Student: The target is thioredoxin from Chlamydomonadales: MPARPPGAQEIPQLDDQTFYQFLQNNGDKLCVVDYYSDWCGPCQMMNKELDKLVAAFPKRVMFAKMNVGNHPEFGTRQRIRALPTFRLYYKGACVDELTGARPVHLRQMLTHYSLMASIS

The starting nanobody, numbered sequentially along its chain, is: QVKLQESGGGLVQPGESLTLSCAVSVRTDGRSYLGWYRQAPGKQREMVASISDDGSTYYLDSVKGRFTVSRDNTKNTVKLQMNSLKPEDTAIYYCNAGFGDDVIQLFYWGQGTQVTVSS

A model of the two together, with the target as the first chain:
Amino acid sequence: MPARPPGAQEIPQLDDQTFYQFLQNNGDKLCVVDYYSDWCGPCQMMNKELDKLVAAFPKRVMFAKMNVGNHPEFGTRQRIRALPTFRLYYKGACVDELTGARPVHLRQMLTHYSLMASIS
Amino acid sequence: QVKLQESGGGLVQPGESLTLSCAVSVRTDGRSYLGWYRQAPGKQREMVASISDDGSTYYLDSVKGRFTVSRDNTKNTVKLQMNSLKPEDTAIYYCNAGFGDDVIQLFYWGQGTQVTVSS
């Protein structure tokens, strides 16, 4: 498998301690959180697509992951029942959500919301 | 509502064996994955073993060769045979199930069963 290019931003793994800090620290950007588990085939298939999306939105979108298999109480509090779930946040609020491994749809959503955030 | 119920936990001596079982309240003969996580005191929950609907298995490196996961779709159960138990295996063991397709997976947890290996 191809290695992540030198200097590419790693997608941070969040937990219940760091989730809200991540949103607070990136309040002026669109944040995308990938809720997943290790036992989830469609989640694994999305990893390469996420790498492409990170490269496509390098400054306006902040990506993070939340393993709800390893953090089940947090997943329940966030009402995550389907995997993968991608939630989009702006200024700390969830502005949209996409369930399932739907990379074309996710890119369309990121394009839309990152443009809207840039003109506000 | 999907329910997962674990059984078979207990207190054992090092080197002994236990079999964990998980009863699933819905049919497991469709596209699914069944498996086991564990959580030791003060640690994050970690995946231990899984078995998918095609019989493919995964094992945590530290349990390979000692633990065997299996499923019985006629009884809607998944089992974890744990041999050569060590104190490091002490944890609450949770059944985990995922049902879905290539796009979406719904997932579920059991309540957990305690396994204690005396030191």

Tutor: Every structure here is a modeled complex, so the binding outcomes are predictions, not measurements.

Student: What happens with V103L and F107D, both in CDR3?

Tutor: The design scores far below the parent sequence. Binder V103 lies against target G100 and R102 and shares a backbone hydrogen bond with A101, while F107 covers target V68, I80, R81 and L83. No reliable pose emerges, but charged aspartate plausibly suits that largely hydrophobic patch poorly.

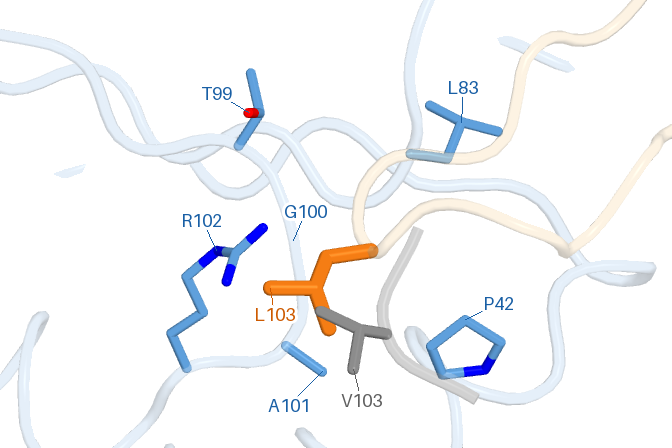
V103L near target G100, A101 and R102, overlaid on the parent pose, with old side chains gray, new ones orange and target residues blue. The close-ups each come from a single predicted structure, whose polar contacts are dashed; the text counts only contacts that most of the models share.

Student: What about S50D, N96Y, I104S and F107A?

Tutor: That is a large predicted loss, with no convincing placement. In the parent sequence, binder S50 meets target W39, N96 grazes it, and I104 rests on target A82, T99 and G100. Shrinking both I104 and F107 may remove too much hydrophobic surface, though the four effects cannot be separated.

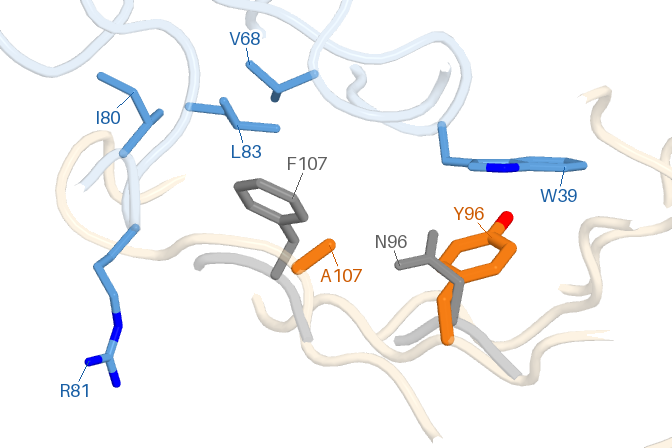
F107A and N96Y overlaid on the parent pose near target W39, I80 and L83.

Student: And Y33N, S50Y, I104V and Q105G?

Tutor: They come out far behind in the prediction, and the pose is uncertain. Binder Y33, in CDR1, originally leans on target W39, while Q105 touches target C40 and hydrogen-bonds to the backbones of W39 and L83. Glycine offers no side chain and may loosen the loop.

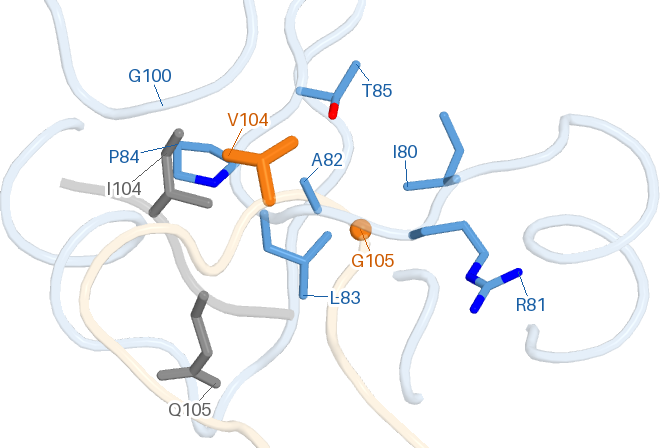
I104V and Q105G overlaid on the parent pose near target A82, L83 and G100.

Student: How do Q105L and Y108W fare?

Tutor: They score above the parent sequence and are carried forward. Binder L105 gives up the hydrogen bond to target W39, keeps the backbone bond to L83, and nestles against W39, C40 and P42. That nonpolar surface probably suits leucine. Position 108 has no lasting contact before or after, but its contribution remains open.

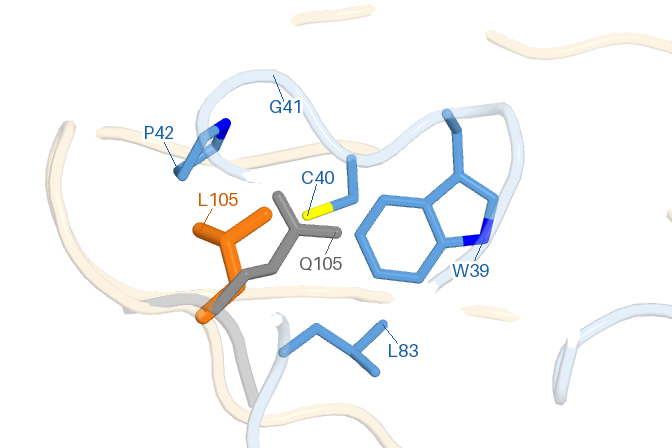
Q105L beside target W39, C40, P42 and L83.

Student: What do I104E and L106Q do?

Tutor: They are predicted to be very harmful, leaving no trustworthy pose. Binder I104 and L106 both sit against target A82. Making both polar may cost their packing around that small methyl side chain.

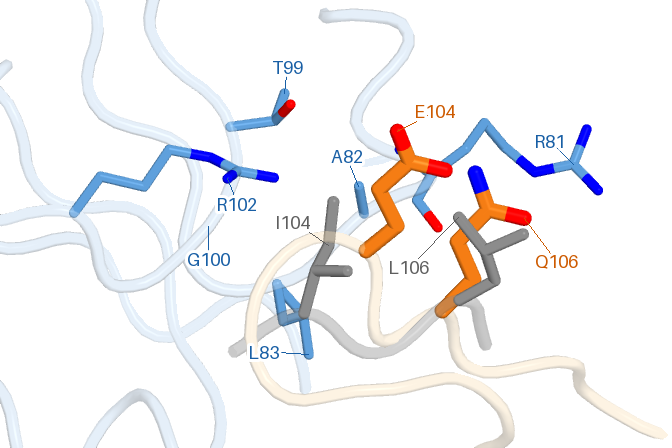
I104E and L106Q overlaid on the parent pose near target R81, A82 and T99.

Student: What of Y33F with F107P?

Tutor: This design falls far below the parent sequence in the prediction and has no dependable pose. Binder F107 currently touches target W39, I80, R81 and L83, and pairs with the backbone of R81. Proline lacks an amide hydrogen and could disrupt that pairing, although Y33 also loses its hydroxyl beside target W39.

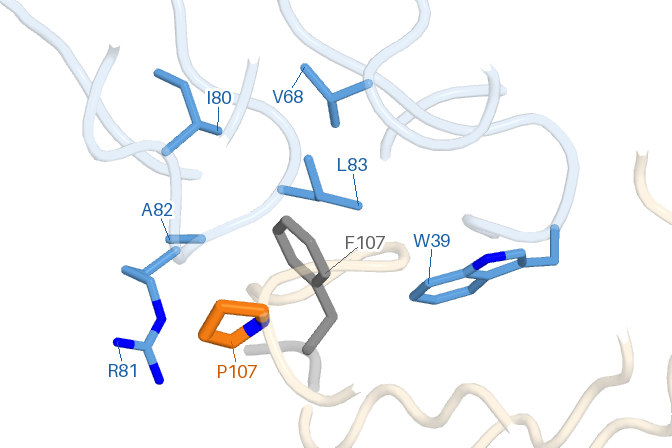
F107P overlaid on the parent pose near target I80, R81 and L83.

Student: How about N96Y and I104W?

Tutor: They bring a predicted gain, and both enter the parent sequence. Binder Y96 packs against target W39, to which N96 was by now hydrogen-bonded. W104 keeps target A82 but leaves T99 and G100. Elsewhere, binder Y33 reaches target G41, L106 and F107 add contacts with target R81, and V103 loses packing against A101. The benefit may be spread across these rearrangements.

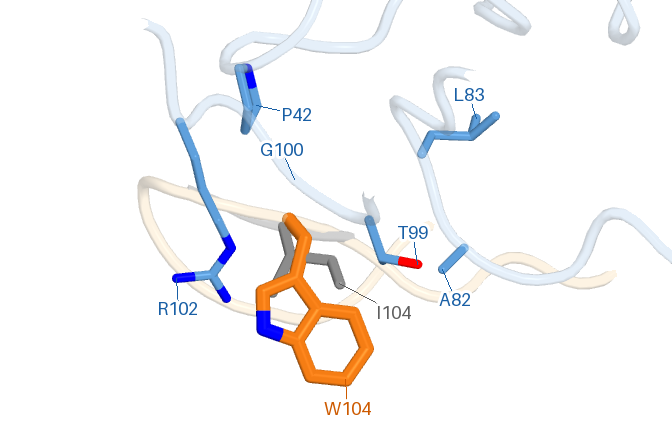
I104W near target A82, T99 and G100.

Student: Next, what about G98L, V103F, W104I and F107L?

Tutor: The design comes out ahead in the prediction and becomes the parent sequence. Binder L98 reaches target C40, whereas glycine only brushed W39, and I104 recovers target T99 and G100. F103 keeps the backbone bond to target A101 but sheds G100 and R102. L107 retains target L83 and the backbone pairing with R81, while giving up W39 and I80.

Binder Y33 now hydrogen-bonds to the backbone of target G41 instead of packing there, and binder S50 and Y58 take over from Y37 and Y96 against target W39. Covering C40 may help, but no substitution can claim the gain alone.

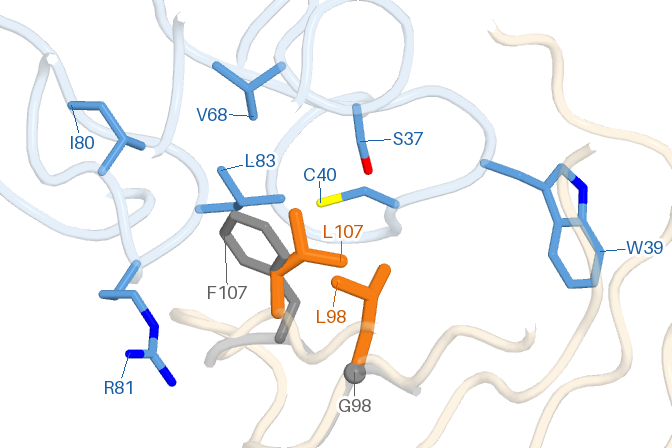
F107L and G98L near target W39, C40, R81 and L83.

Student: What follows from I104Y and L106I?

Tutor: They are predicted to be harmless, with no real gain, so the parent sequence stays. Binder Y104 holds target A82 but loses T99 and G100, suggesting those two contacts are dispensable here. I106 meets target R81 and A82 just as leucine does.

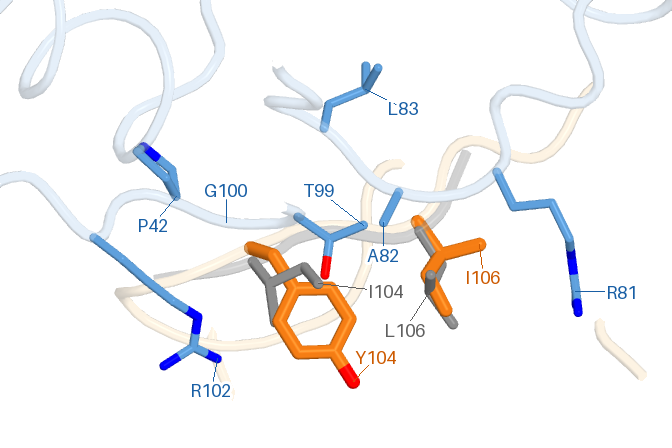
I104Y and L106I near target R81, A82, T99 and G100.

Student: And F103L with L105S?

Tutor: The predicted loss is large. Both positions keep their backbone bonds, and binder L103 even adds target R102. However, S105 loses target C40 and P42, and binder Y33 loses its bond to target G41. Backbone pairing alone appears insufficient, with serine probably too small and polar for this site.

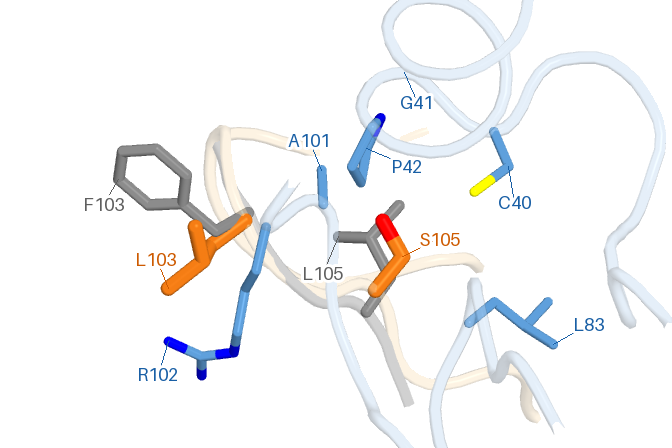
F103L and L105S near target C40, P42, A101 and R102.

Student: How do Y96N and L106E compare?

Tutor: They score above the parent sequence, and both are kept. Binder position 96 has no steady contact either way, and E106 only skims target R81 and A82, where leucine packed. Glutamate might be attracted to the positive R81, but no salt bridge appears, and the contacts do not explain the gain.

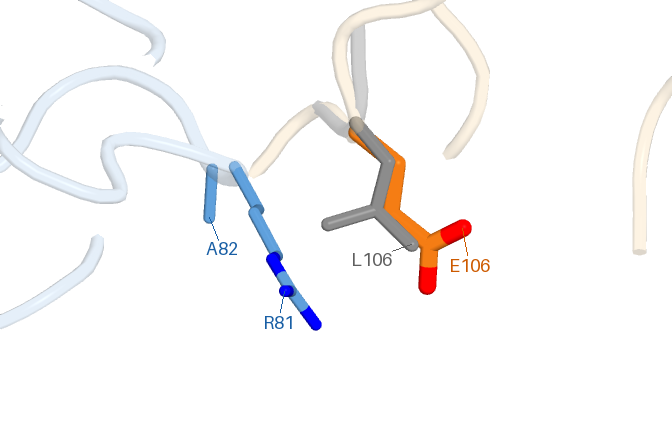
L106E beside target R81 and A82.

Student: What about G30V and L105Y?

Tutor: They come out behind in the prediction. Binder position 30, in CDR1, stays off the target. Y105 keeps target P42 and the backbone bond to L83 but loses C40, perhaps because a flat ring fits less snugly than leucine.

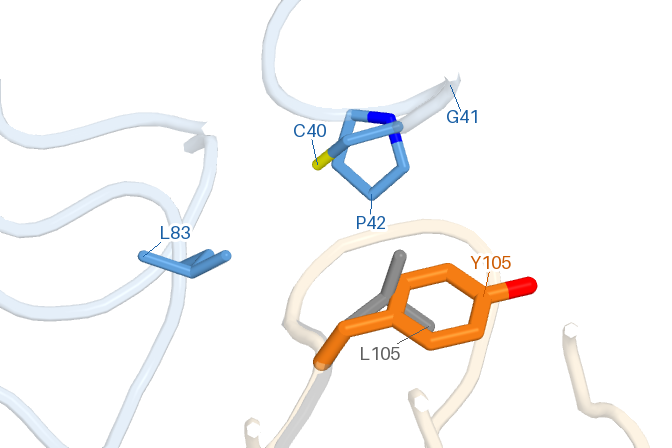
L105Y near target C40, P42 and L83.

Student: And L98D with L105M?

Tutor: That pair is predicted to be very harmful. Binder D98 loses target C40, while M105 keeps C40 and the backbone bond but trades P42 for packing on L83. Farther away, binder Y33, Y37 and Q44 lose their packing on target W39, G69 and H71, respectively. A charge near the nonpolar patch may unsettle the wider interface.

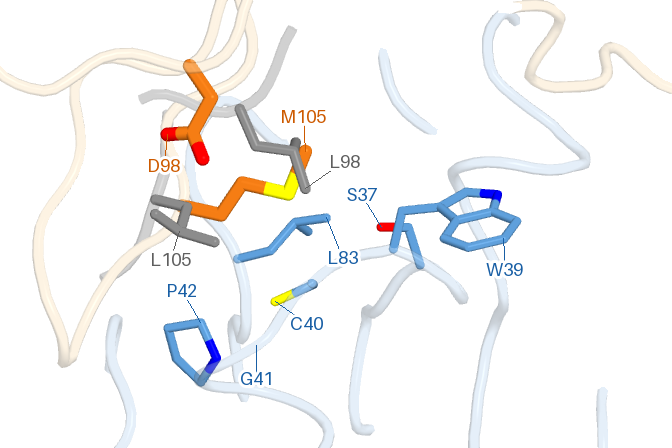
L105M and L98D near target W39, C40, P42 and L83.

Student: What do S50G and L107I do?

Tutor: The design scores level with the parent sequence, which is retained. Binder G50, in CDR2, nearly loses target W39. I107 preserves target L83 and the backbone pairing with R81, adding packing on R81, and binder Y33 gains packing on target G41. Either branched hydrophobic residue seems acceptable at 107.

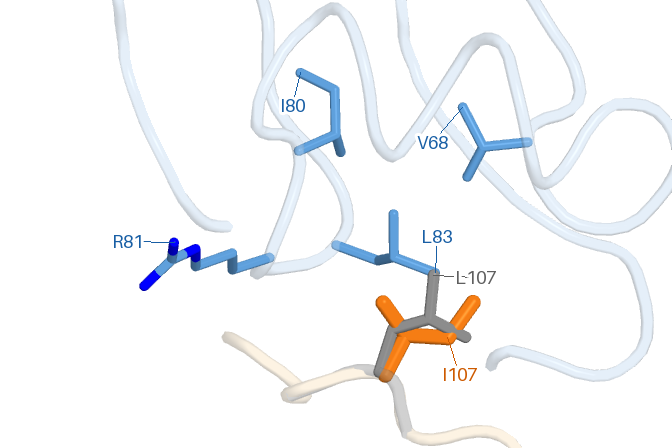
L107I near target I80, R81 and L83.

Student: How about Y33E, T57S, L98S and L107M?

Tutor: They land far behind in the prediction. Binder E33 hardly reaches target W39 and loses the G41 bond, S98 leaves target C40, and S57 loses a faint contact with W39. Framework R45 also loses its bond to target N70. M107 adds target V68 and further bonding to R81, which apparently cannot offset the losses.

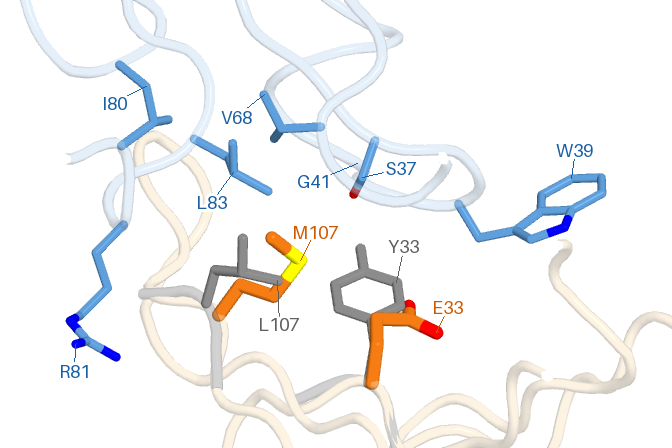
L107M and Y33E near target W39, G41, V68 and R81.

Student: What of L98A and I104F?

Tutor: This is a large predicted loss, without a credible pose. Alanine may be too short to replace binder L98 against target C40. F104 replaces the isoleucine on target A82, T99 and G100, but tryptophan and tyrosine are tolerated there in other designs, so bulk alone is an unlikely explanation.

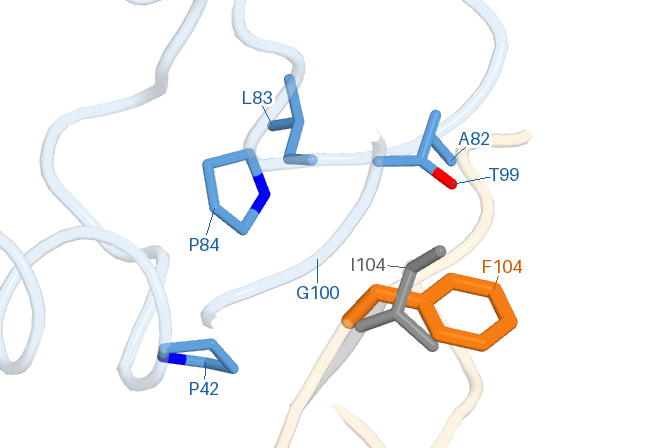
I104F overlaid on the parent pose near target A82, T99 and G100.

Student: And Y33M with S56R?

Tutor: The design scores below the parent sequence. Binder M33 still meets target W39 but has no hydroxyl to bond with G41, a plausible cost. R56, in CDR2, loses serine's marginal contact with target W39, while binder L107 gains extra bonding to target R81.

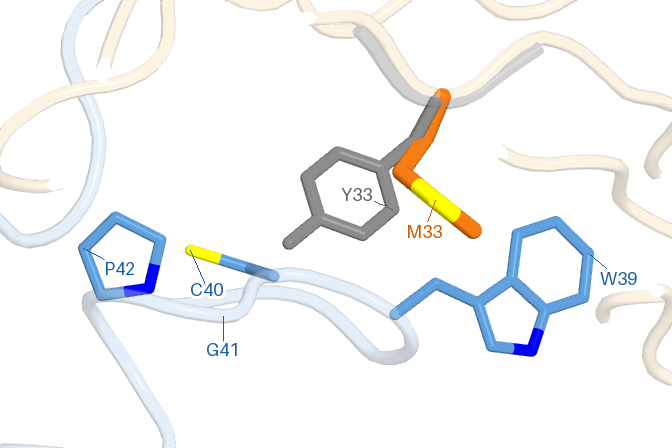
Y33M near target W39 and G41.

Student: What happens with Y33D and S50N?

Tutor: They fall far behind in the prediction. Binder N50 maintains contact with target W39, but D33 scarcely reaches it and loses the G41 bond. A short, charged side chain is probably a poor substitute for a ring against tryptophan.

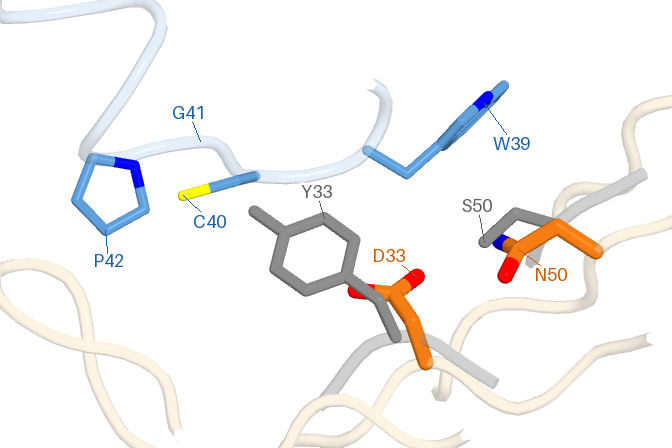
Y33D and S50N near target W39 and G41.

Student: What about L98F and I104R?

Tutor: They are predicted to be very harmful, and the pose is unresolved. Phenylalanine may crowd target C40 where binder L98 fits, and arginine puts a charge where I104 meets target A82, T99 and G100. Either could be responsible.

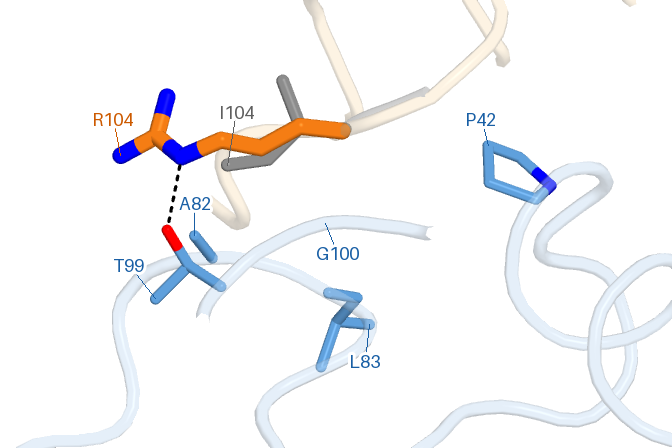
I104R overlaid on the parent pose near target A82, T99 and G100.

Student: Which design is best overall?

Tutor: The current parent sequence, which scores far above the start and has a confidently predicted interface. It carries G98L, V103F, Q105L, L106E, F107L and Y108W, with N96 and I104 restored.

Its sequence is: QVKLQESGGGLVQPGESLTLSCAVSVRTDGRSYLGWYRQAPGKQREMVASISDDGSTYYLDSVKGRFTVSRDNTKNTVKLQMNSLKPEDTAIYYCNALFGDDFILELWWGQGTQVTVSS

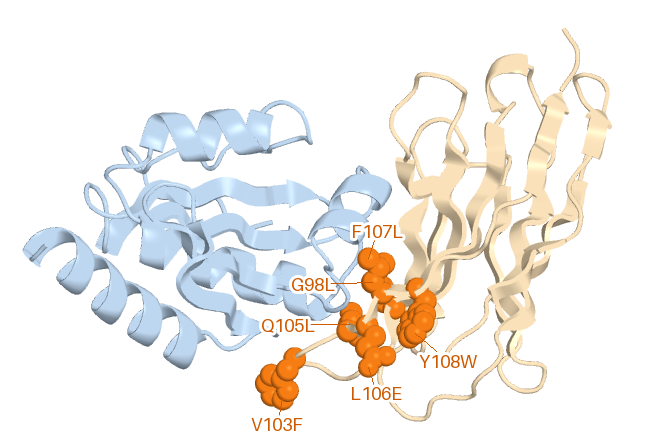
The final complex, with the target pale blue, the binder pale orange and side chains that differ from the start as orange spheres.

Student: So what does this target want from a binder?

Tutor: The predictions favor a CDR3 whose backbone pairs with target A101, L83 and R81 through binder positions 103, 105 and 107. Around that pairing, they favor leucines at 98 and 105 covering target C40 and P42, and leucine or isoleucine at 107 against target L83. Isoleucine suits 104 beside target A82, though some aromatics are tolerated, and 106 accepts glutamate.

Outside CDR3, they favor tyrosine at binder 33, which both packs against target W39 and bonds to G41. Binder M47, S50 and Y58 also surround W39, while framework Y37, Q44, R45 and W109 meet the target stretch from G69 to P72.

The predictions disfavor replacing Y33, putting charged or small polar residues at 98 or 104, shrinking 105, and placing aspartate, alanine or proline at 107. Because the substitutions come in groups, each of these preferences is an inference.